Biochemist: How does a binder grip exposed leucines and isoleucines flanked by acidic side chains? That is the problem posed by this response regulatory domain-containing protein from Cyanophyceae.

Target: MYSQSIHLDNLRLLIVDDDSDTRQILTLLFELEGAEIVSAASAHEAIEIISNFKPDILITDISLPDEDGYSLLPKVRNLQALKGRWFPAIAMTGWASAADQEYSLKAGFQKHLCKPINLDELVSAVASVVNSNQCVMAPC

Starting nanobody: EVQLVESGGGLVQPGRSLTLSCAASGFTSSIIIMGWYRQAPGKQRELVAAILSGKIKYADSVKGRFTISRDNAKNSIYLQMNSLRPEDTALYYCAAVLRGSTGAYWGQGTQVTVSS

Predicted starting complex, target first:
């Protein structure tokens, strides 16, 4: 059985959402869980942050003011390839159907979460994605 | 509907103590995080202390002087503020986050003024 006791300490998160309340609440949530957080209000700001900040995971809203999260992800993957440093991505979206989930996964997201966001589910998703990445990189 | 009512603010001399209280009522779903924020004139609102299922975060400027506690039976949180400094002067807001929400609910605030 996997639990939230697998630590988020020193995990570096980049959160992308244009809603300032969402950014503030998610920052507080993950700081309480022991993580280090940087947030961005737009896809452009996220790309600037990734160039300097070294996130372990990206969490992005699909609906962003300058471009959508589906168009952001290829840019992030290109930066990851150039820097030799891959990290997983989680999508947040108002679209909840199985087809929407499939589309997010085909676009390269490791997980798809539906709005309104359940905060316990989000923390669990982050822990799961980080552990799954570790398992893929090494035998479990 | 969640209502948050703060009390306990006032005018005190430096080095003295105050206890702030915040009572939550009218909610029908779990409150996952409760906390205290403060806003001094001309400054941005900043976190003072927050609590999530026993995990606590304090702003560095208040660590060792302030203590947050929660009474789940009363749906209330408290902020014990010791060794108050003029820099602690601010409007103190109670905040609550529900499990299914990325927005916070805010109280009206209670004024704390630390002055000789």
């Amino acid at each position: 059985m996997y639990s939230q006791s697998i630590h988020l300490d020193n995990l570096r998160l980049l959160i992308v959402d244009d809603d300032s309340d969402t950014r503030q609440i998610l920052t507080l949530l993950f700081e309480l869980e022991g993580a280090e957080i940087v947030s961005a209000a737009s896809a452009h700001e996220a790309i600037e942050i990734i160039s300097n900040f070294k996130p372990d995971i990206l969490i992005t809203d699909i609906s962003l003011p300058d471009e959508d999260g589906y168009s952001l992800l290829p840019k992030v993957r290109n930066l990851q390839a150039l820097k030799g440093r891959w990290f997983p991505a989680i999508a947040m979206t108002g679209w909840a159907s199985a087809a929407d989930q499939e589309y997010s996964l085909k676009a390269g997201f490791q997980k798809h979460l539906c709005k309104p966001i359940n905060l316990d589910e989000l923390v669990s998703a982050v822990a799961s994605v980080v552990n799954s990445n570790q398992c893929v990189m090494a035998p479990c | 509907e969640v209502q948050l009512v703060e009390s306990g603010g006032g005018l005190v001399q430096p080095g003295r103590s105050l206890t702030l209280s915040c009572a939550a009522s009218g909610f029908t779903s779990s409150i996952i995080i409760m906390g205290w924020y403060r806003q001094a004139p001309g400054k941005q609102r900043e976190l003072v202390a927050a609590i999530l299922s026993g995990k606590i975060k304090y702003a560095d400027s208040v660590k060792g002087r302030f203590t947050i506690s929660r009474d789940n039976a009363k749906n209330s949180i408290y902020l014990q503020m010791n060794s108050l400094r003029p820099e602690d002067t601010a409007l103190y807001y109670c905040a609550a986050v529900l499990r299914g929400s990325t927005g916070a609910y805010w109280g009206q605030g209670t004024q704390v003024t630390v002055s000789s």

Structural biologist: All structures and binding effects here are computed, not measured. Numbering runs sequentially along each chain, without an antibody scheme, and the parent is the best design so far.

Biochemist: Binder Leu52 in CDR2 rests against target Leu32, while Gly100 in CDR3 grazes target Pro116 and Ile117. Should I worry that L52Q with G100Y wrecks binding?

Structural biologist: No, the pair should enhance it, and this design becomes the parent. Tyr100 lies against target Asn118 and hydrogen-bonds to it, while Gln52 makes only glancing contacts. The tyrosine may explain the gain, but neither edit is isolated.

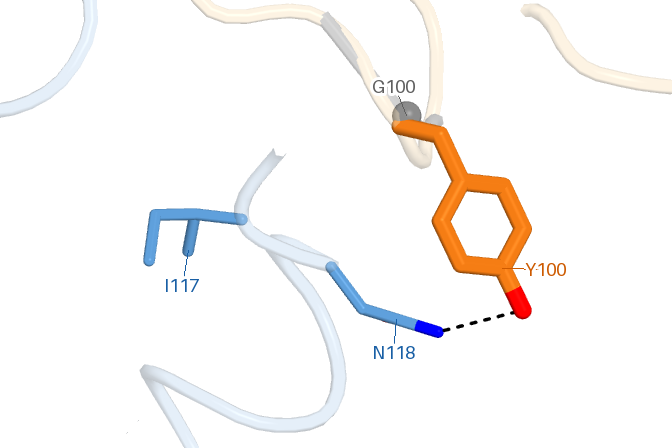
G100Y near target Ile117 and Asn118, with the old side chain gray, the new one orange and target residues blue. Each close-up shows one of several predicted models, with close polar atoms joined by dashes; the text follows the consensus of the predictions, so the two can differ.

Biochemist: Binder Arg99 touches target Asn118, salt-bridges Asp120 and shares a backbone hydrogen bond with Leu119. Is R99H predicted to bind more strongly?

Structural biologist: No, more weakly. Histidine keeps the backbone bond and hydrogen-bonds to Asp120, but the salt bridge goes, as does binder Tyr100's hydrogen bond. A shorter, mostly neutral side chain probably suits that carboxylate less well.

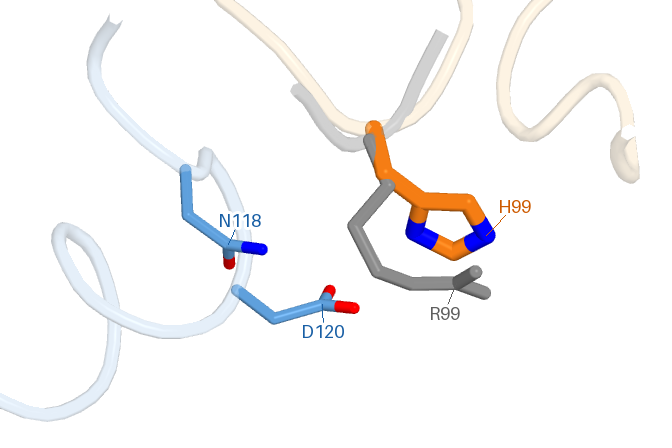
R99H beside target Asn118 and Asp120.

Biochemist: Binder Lys55 meets target Leu32 and salt-bridges Glu33; Tyr100 engages target Asn118. Claim: K55V with Y100N binds about as well as the parent. True or false?

Structural biologist: False; predicted binding is far worse. No reliable pose emerges, though removing both a charge pair and an aromatic contact is a plausible cause.

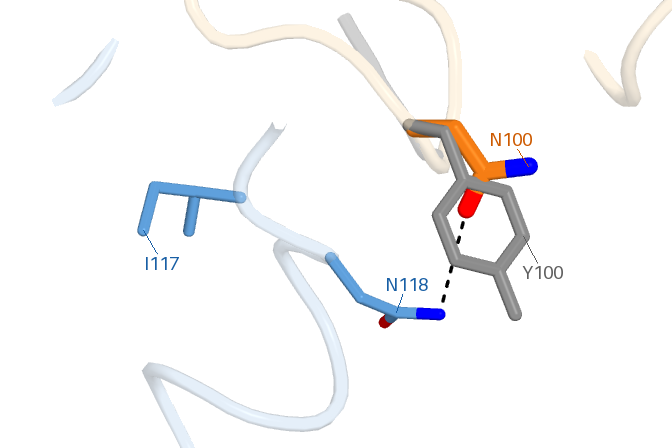
Y100N near target Ile117 and Asn118.

Biochemist: Say what K55R with A104P does to the interaction. Binder Lys55 pairs with target Glu33, and Ala104 in CDR3 brushes target Ile25.

Structural biologist: Nothing notable; the modelled interaction holds, and the parent stays. Arginine keeps the salt bridge, suggesting that either cation serves. Pro104 meets target Asp21 and Ile25 without evident net benefit.

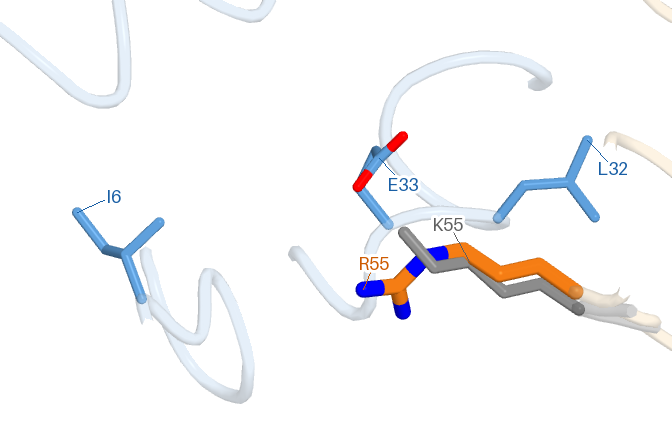
K55R among target Ile6, Leu32 and Glu33.

Biochemist: Binder Lys57 salt-bridges target Glu31, and Leu98 skims target Leu119. I'm worried K57N with L98I might ruin binding. Should I be?

Structural biologist: Yes, binding is predicted to worsen greatly, with no dependable placement of the nanobody. I suspect the lost charge, though L98I may contribute.

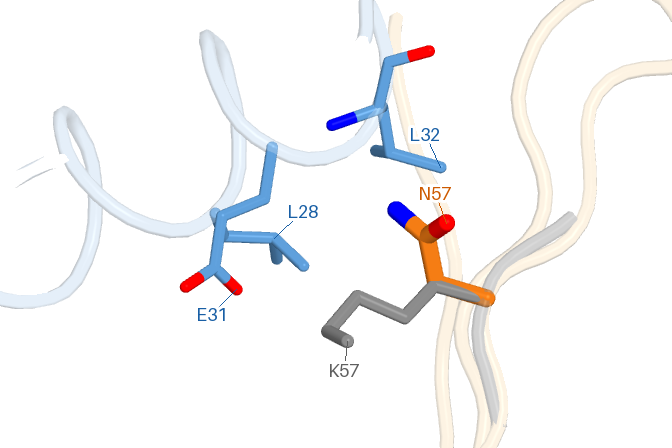
K57N laid onto the parent's pose, near target Leu28, Glu31 and Leu32.

Biochemist: Is K55M with T102M predicted to bind more strongly? Binder Lys55 pairs with target Glu33, while Thr102 lightly contacts target residues including Thr22 and Ile25.

Structural biologist: No, it appears far weaker, and its pose is uncertain. Methionine approximates lysine's length without its charge, which may matter, as may the extra bulk at 102.

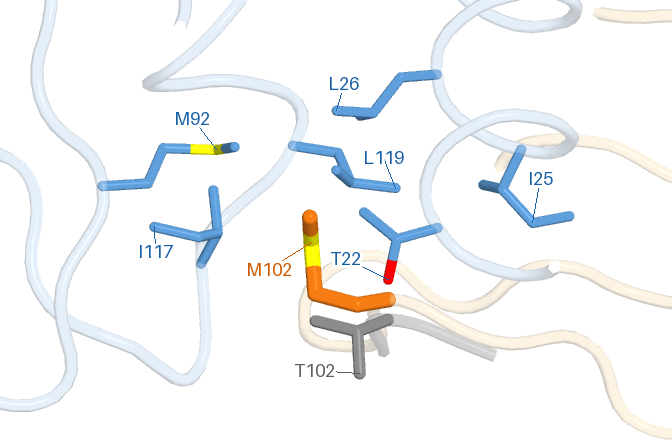
T102M near target Thr22, Ile25, Ile117 and Leu119.

Biochemist: R99N with Y100P replaces the binder residues holding target Asn118 through Asp120. Claim: this design and the parent bind about equally. True or false?

Structural biologist: False; it is expected to bind far worse, and its contacts cannot be trusted. Asparagine lacks the charge, and proline removes the aromatic ring and may distort CDR3.

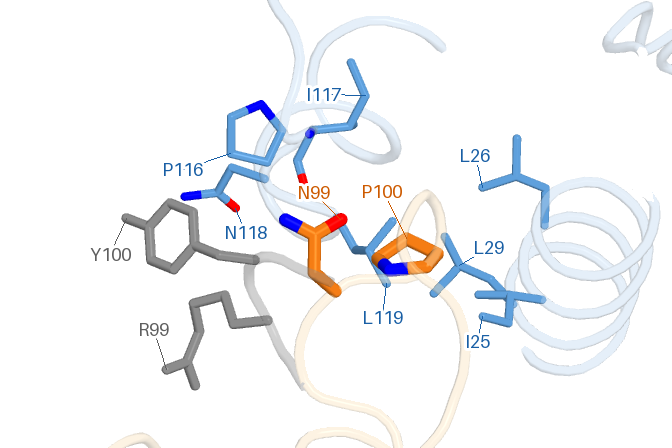
R99N and Y100P laid onto the parent's pose, near target Pro116, Ile117, Asn118 and Leu119.

Biochemist: Say what K55L with R99Y does. The old side chains salt-bridge target Glu33 and Asp120, respectively.

Structural biologist: It sharply loosens the predicted interaction, leaving no convincing pose. Both carboxylates presumably lose their positive partners.

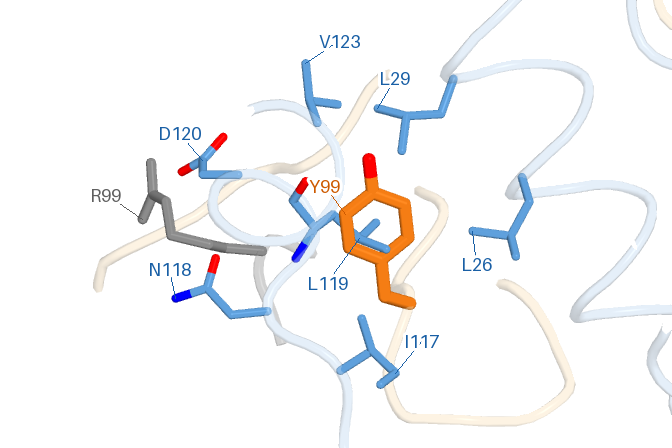
R99Y laid onto the parent's pose, near target Asn118, Leu119 and Asp120.

Biochemist: Binder Arg99 pairs with target Asp120, and Gly103 hardly reaches target Ile25. Should I worry about R99H with G103W?

Structural biologist: Yes, binding is predicted to worsen. Trp103 leans on target Asp21 and His99 retains the backbone bond, but the added contact apparently cannot replace the salt bridge.

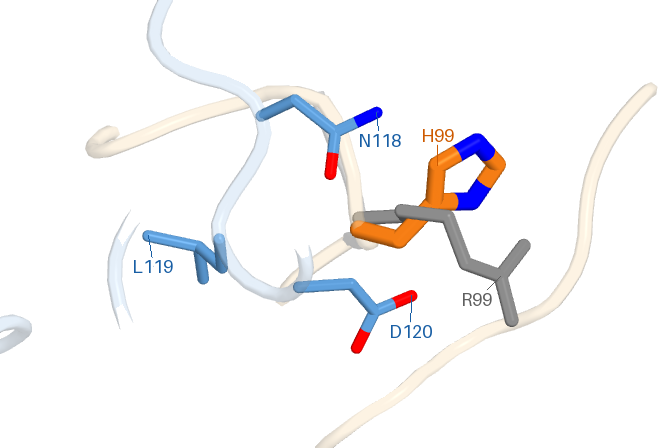
R99H beside target Asn118, Leu119 and Asp120.

Biochemist: K57Y alone replaces the lysine paired with target Glu31. Is it predicted to bind more strongly?

Structural biologist: No, more weakly. Tyrosine lies against target Glu31 and Leu32 but forms no salt bridge. Charge probably matters more than bulk here, although contacts elsewhere shift too.

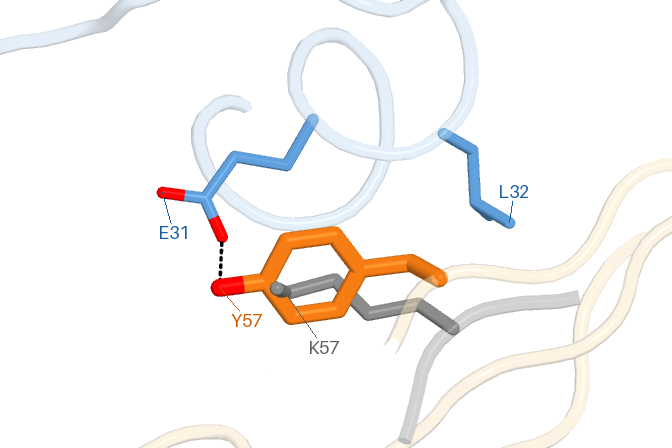
K57Y beside target Glu31 and Leu32.

Biochemist: Binder Ala104 only brushes target Ile25. Claim: A104F and the parent bind about equally. True or false?

Structural biologist: False; A104F is predicted to bind better and becomes the parent. Phe104 settles against target Gln24 and Ile25, with a backbone hydrogen bond to Asp21. Its ring likely covers helix surface that alanine cannot reach.

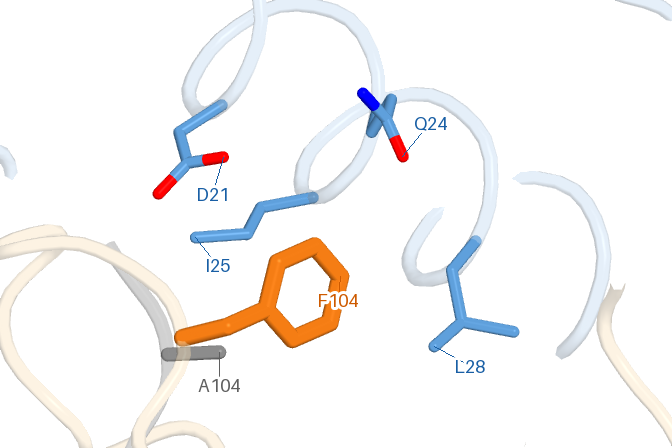
A104F among target Asp21, Gln24, Ile25 and Leu28.

Biochemist: Binder Ile56 grazes target Leu32. Say what I56V does.

Structural biologist: Nothing notable to computed binding, so the parent stays. Valine is equally peripheral, which probably explains why trimming a carbon matters little.

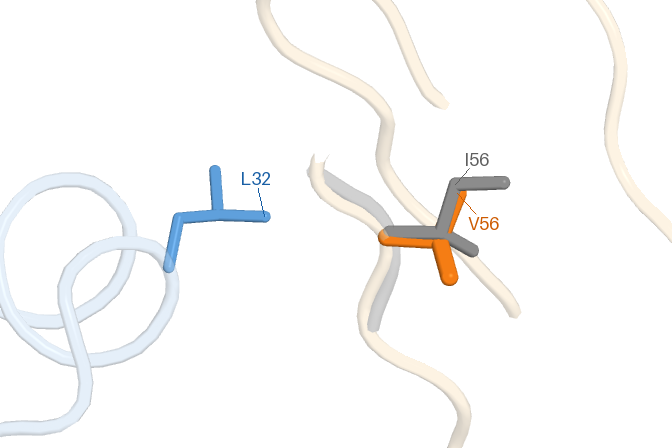
I56V near target Leu32.

Biochemist: Binder Gln52 skims target Leu29, Leu32 and Glu33; Ser101 touches target Leu119 and shares a backbone hydrogen bond with Ile117. Might Q52M with S101D wreck binding?

Structural biologist: No, predicted binding improves, and both edits carry forward. Met52 fits against all three residues that glutamine skimmed, plausibly because a flexible, nonpolar chain suits the leucines. Asp101 keeps the backbone bond and adds a hydrogen bond to target Thr22. Either edit could drive the gain.

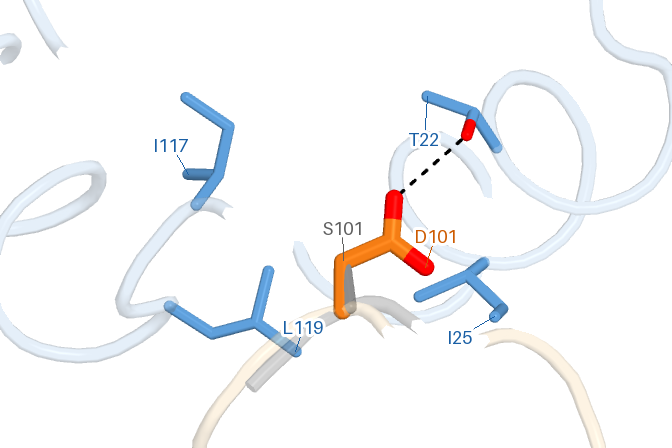
S101D among target Thr22, Ile25, Ile117 and Leu119.

Biochemist: Binder Lys55 still pairs with target Glu33, and Leu98 skims target Leu119. Is K55W with L98Y predicted to bind more strongly?

Structural biologist: No, far more weakly. Trp55 contacts target His7 instead, Tyr98 stays peripheral, and binder Phe104 loses its hydrogen bond. The missing salt bridge is again a suspect.

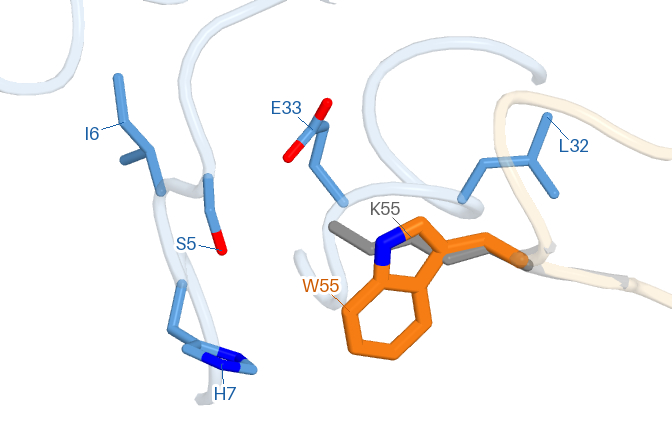
K55W near target His7, Leu32 and Glu33.

Biochemist: Binder Ile56 grazes target Leu32, and Thr102 now has no consistent target contact. Claim: I56R with T102V matches the parent. True or false?

Structural biologist: False; modelled binding is worse. Arg56 remains marginal, while Val102 meets target Thr22, Ile25 and Leu119. However, binder Tyr100 and Asp101 lose their hydrogen bonds to target Asn118 and Thr22, so the new packing may come at the neighbours' expense.

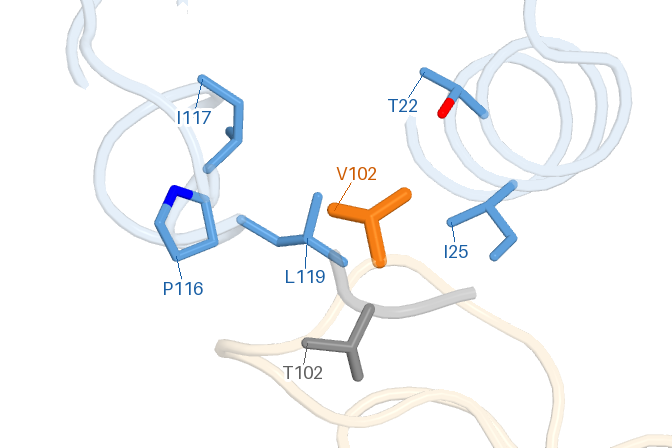
T102V near target Thr22, Ile25 and Leu119.

Biochemist: Which design comes out best?

Structural biologist: The one carrying L52M, G100Y, S101D and A104F relative to the start. It is predicted to bind far better, with a confidently modelled interface.

Final nanobody: EVQLVESGGGLVQPGRSLTLSCAASGFTSSIIIMGWYRQAPGKQRELVAAIMSGKIKYADSVKGRFTISRDNAKNSIYLQMNSLRPEDTALYYCAAVLRYDTGFYWGQGTQVTVSS

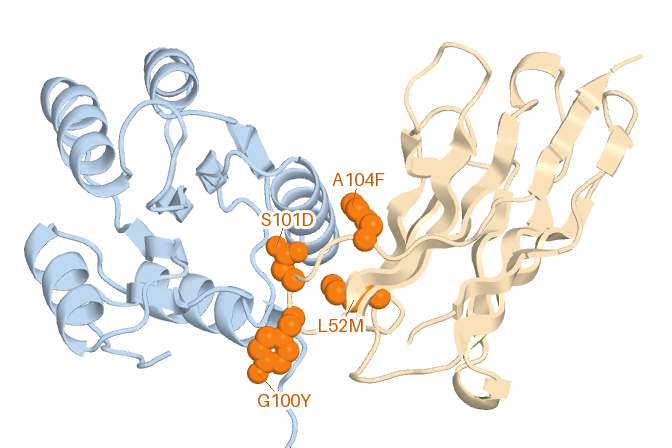
The final complex, with the target pale blue, the binder pale orange and side chains that differ from the start as orange spheres.

Biochemist: So what does this target want from a binder?

Structural biologist: The predictions favor positive charges at binder positions 55, 57 and 99, facing target Glu31 from 57, Glu33 from 55 and Asp120 from 99. They favor nonpolar binder residues Ile32, Ile33, Ala50, Met52 and Val97 over target Ile25, Leu28, Leu29, Leu32 and Leu119. In CDR3, the best design has aromatics at 100 and 104 and a hydrogen-bond acceptor at 101, though only Phe104's benefit is isolated. Avoid trading that loop's hydrogen bonds for packing, and avoid neutralizing the three cations, remembering that the evidence at 55 comes entirely from paired edits.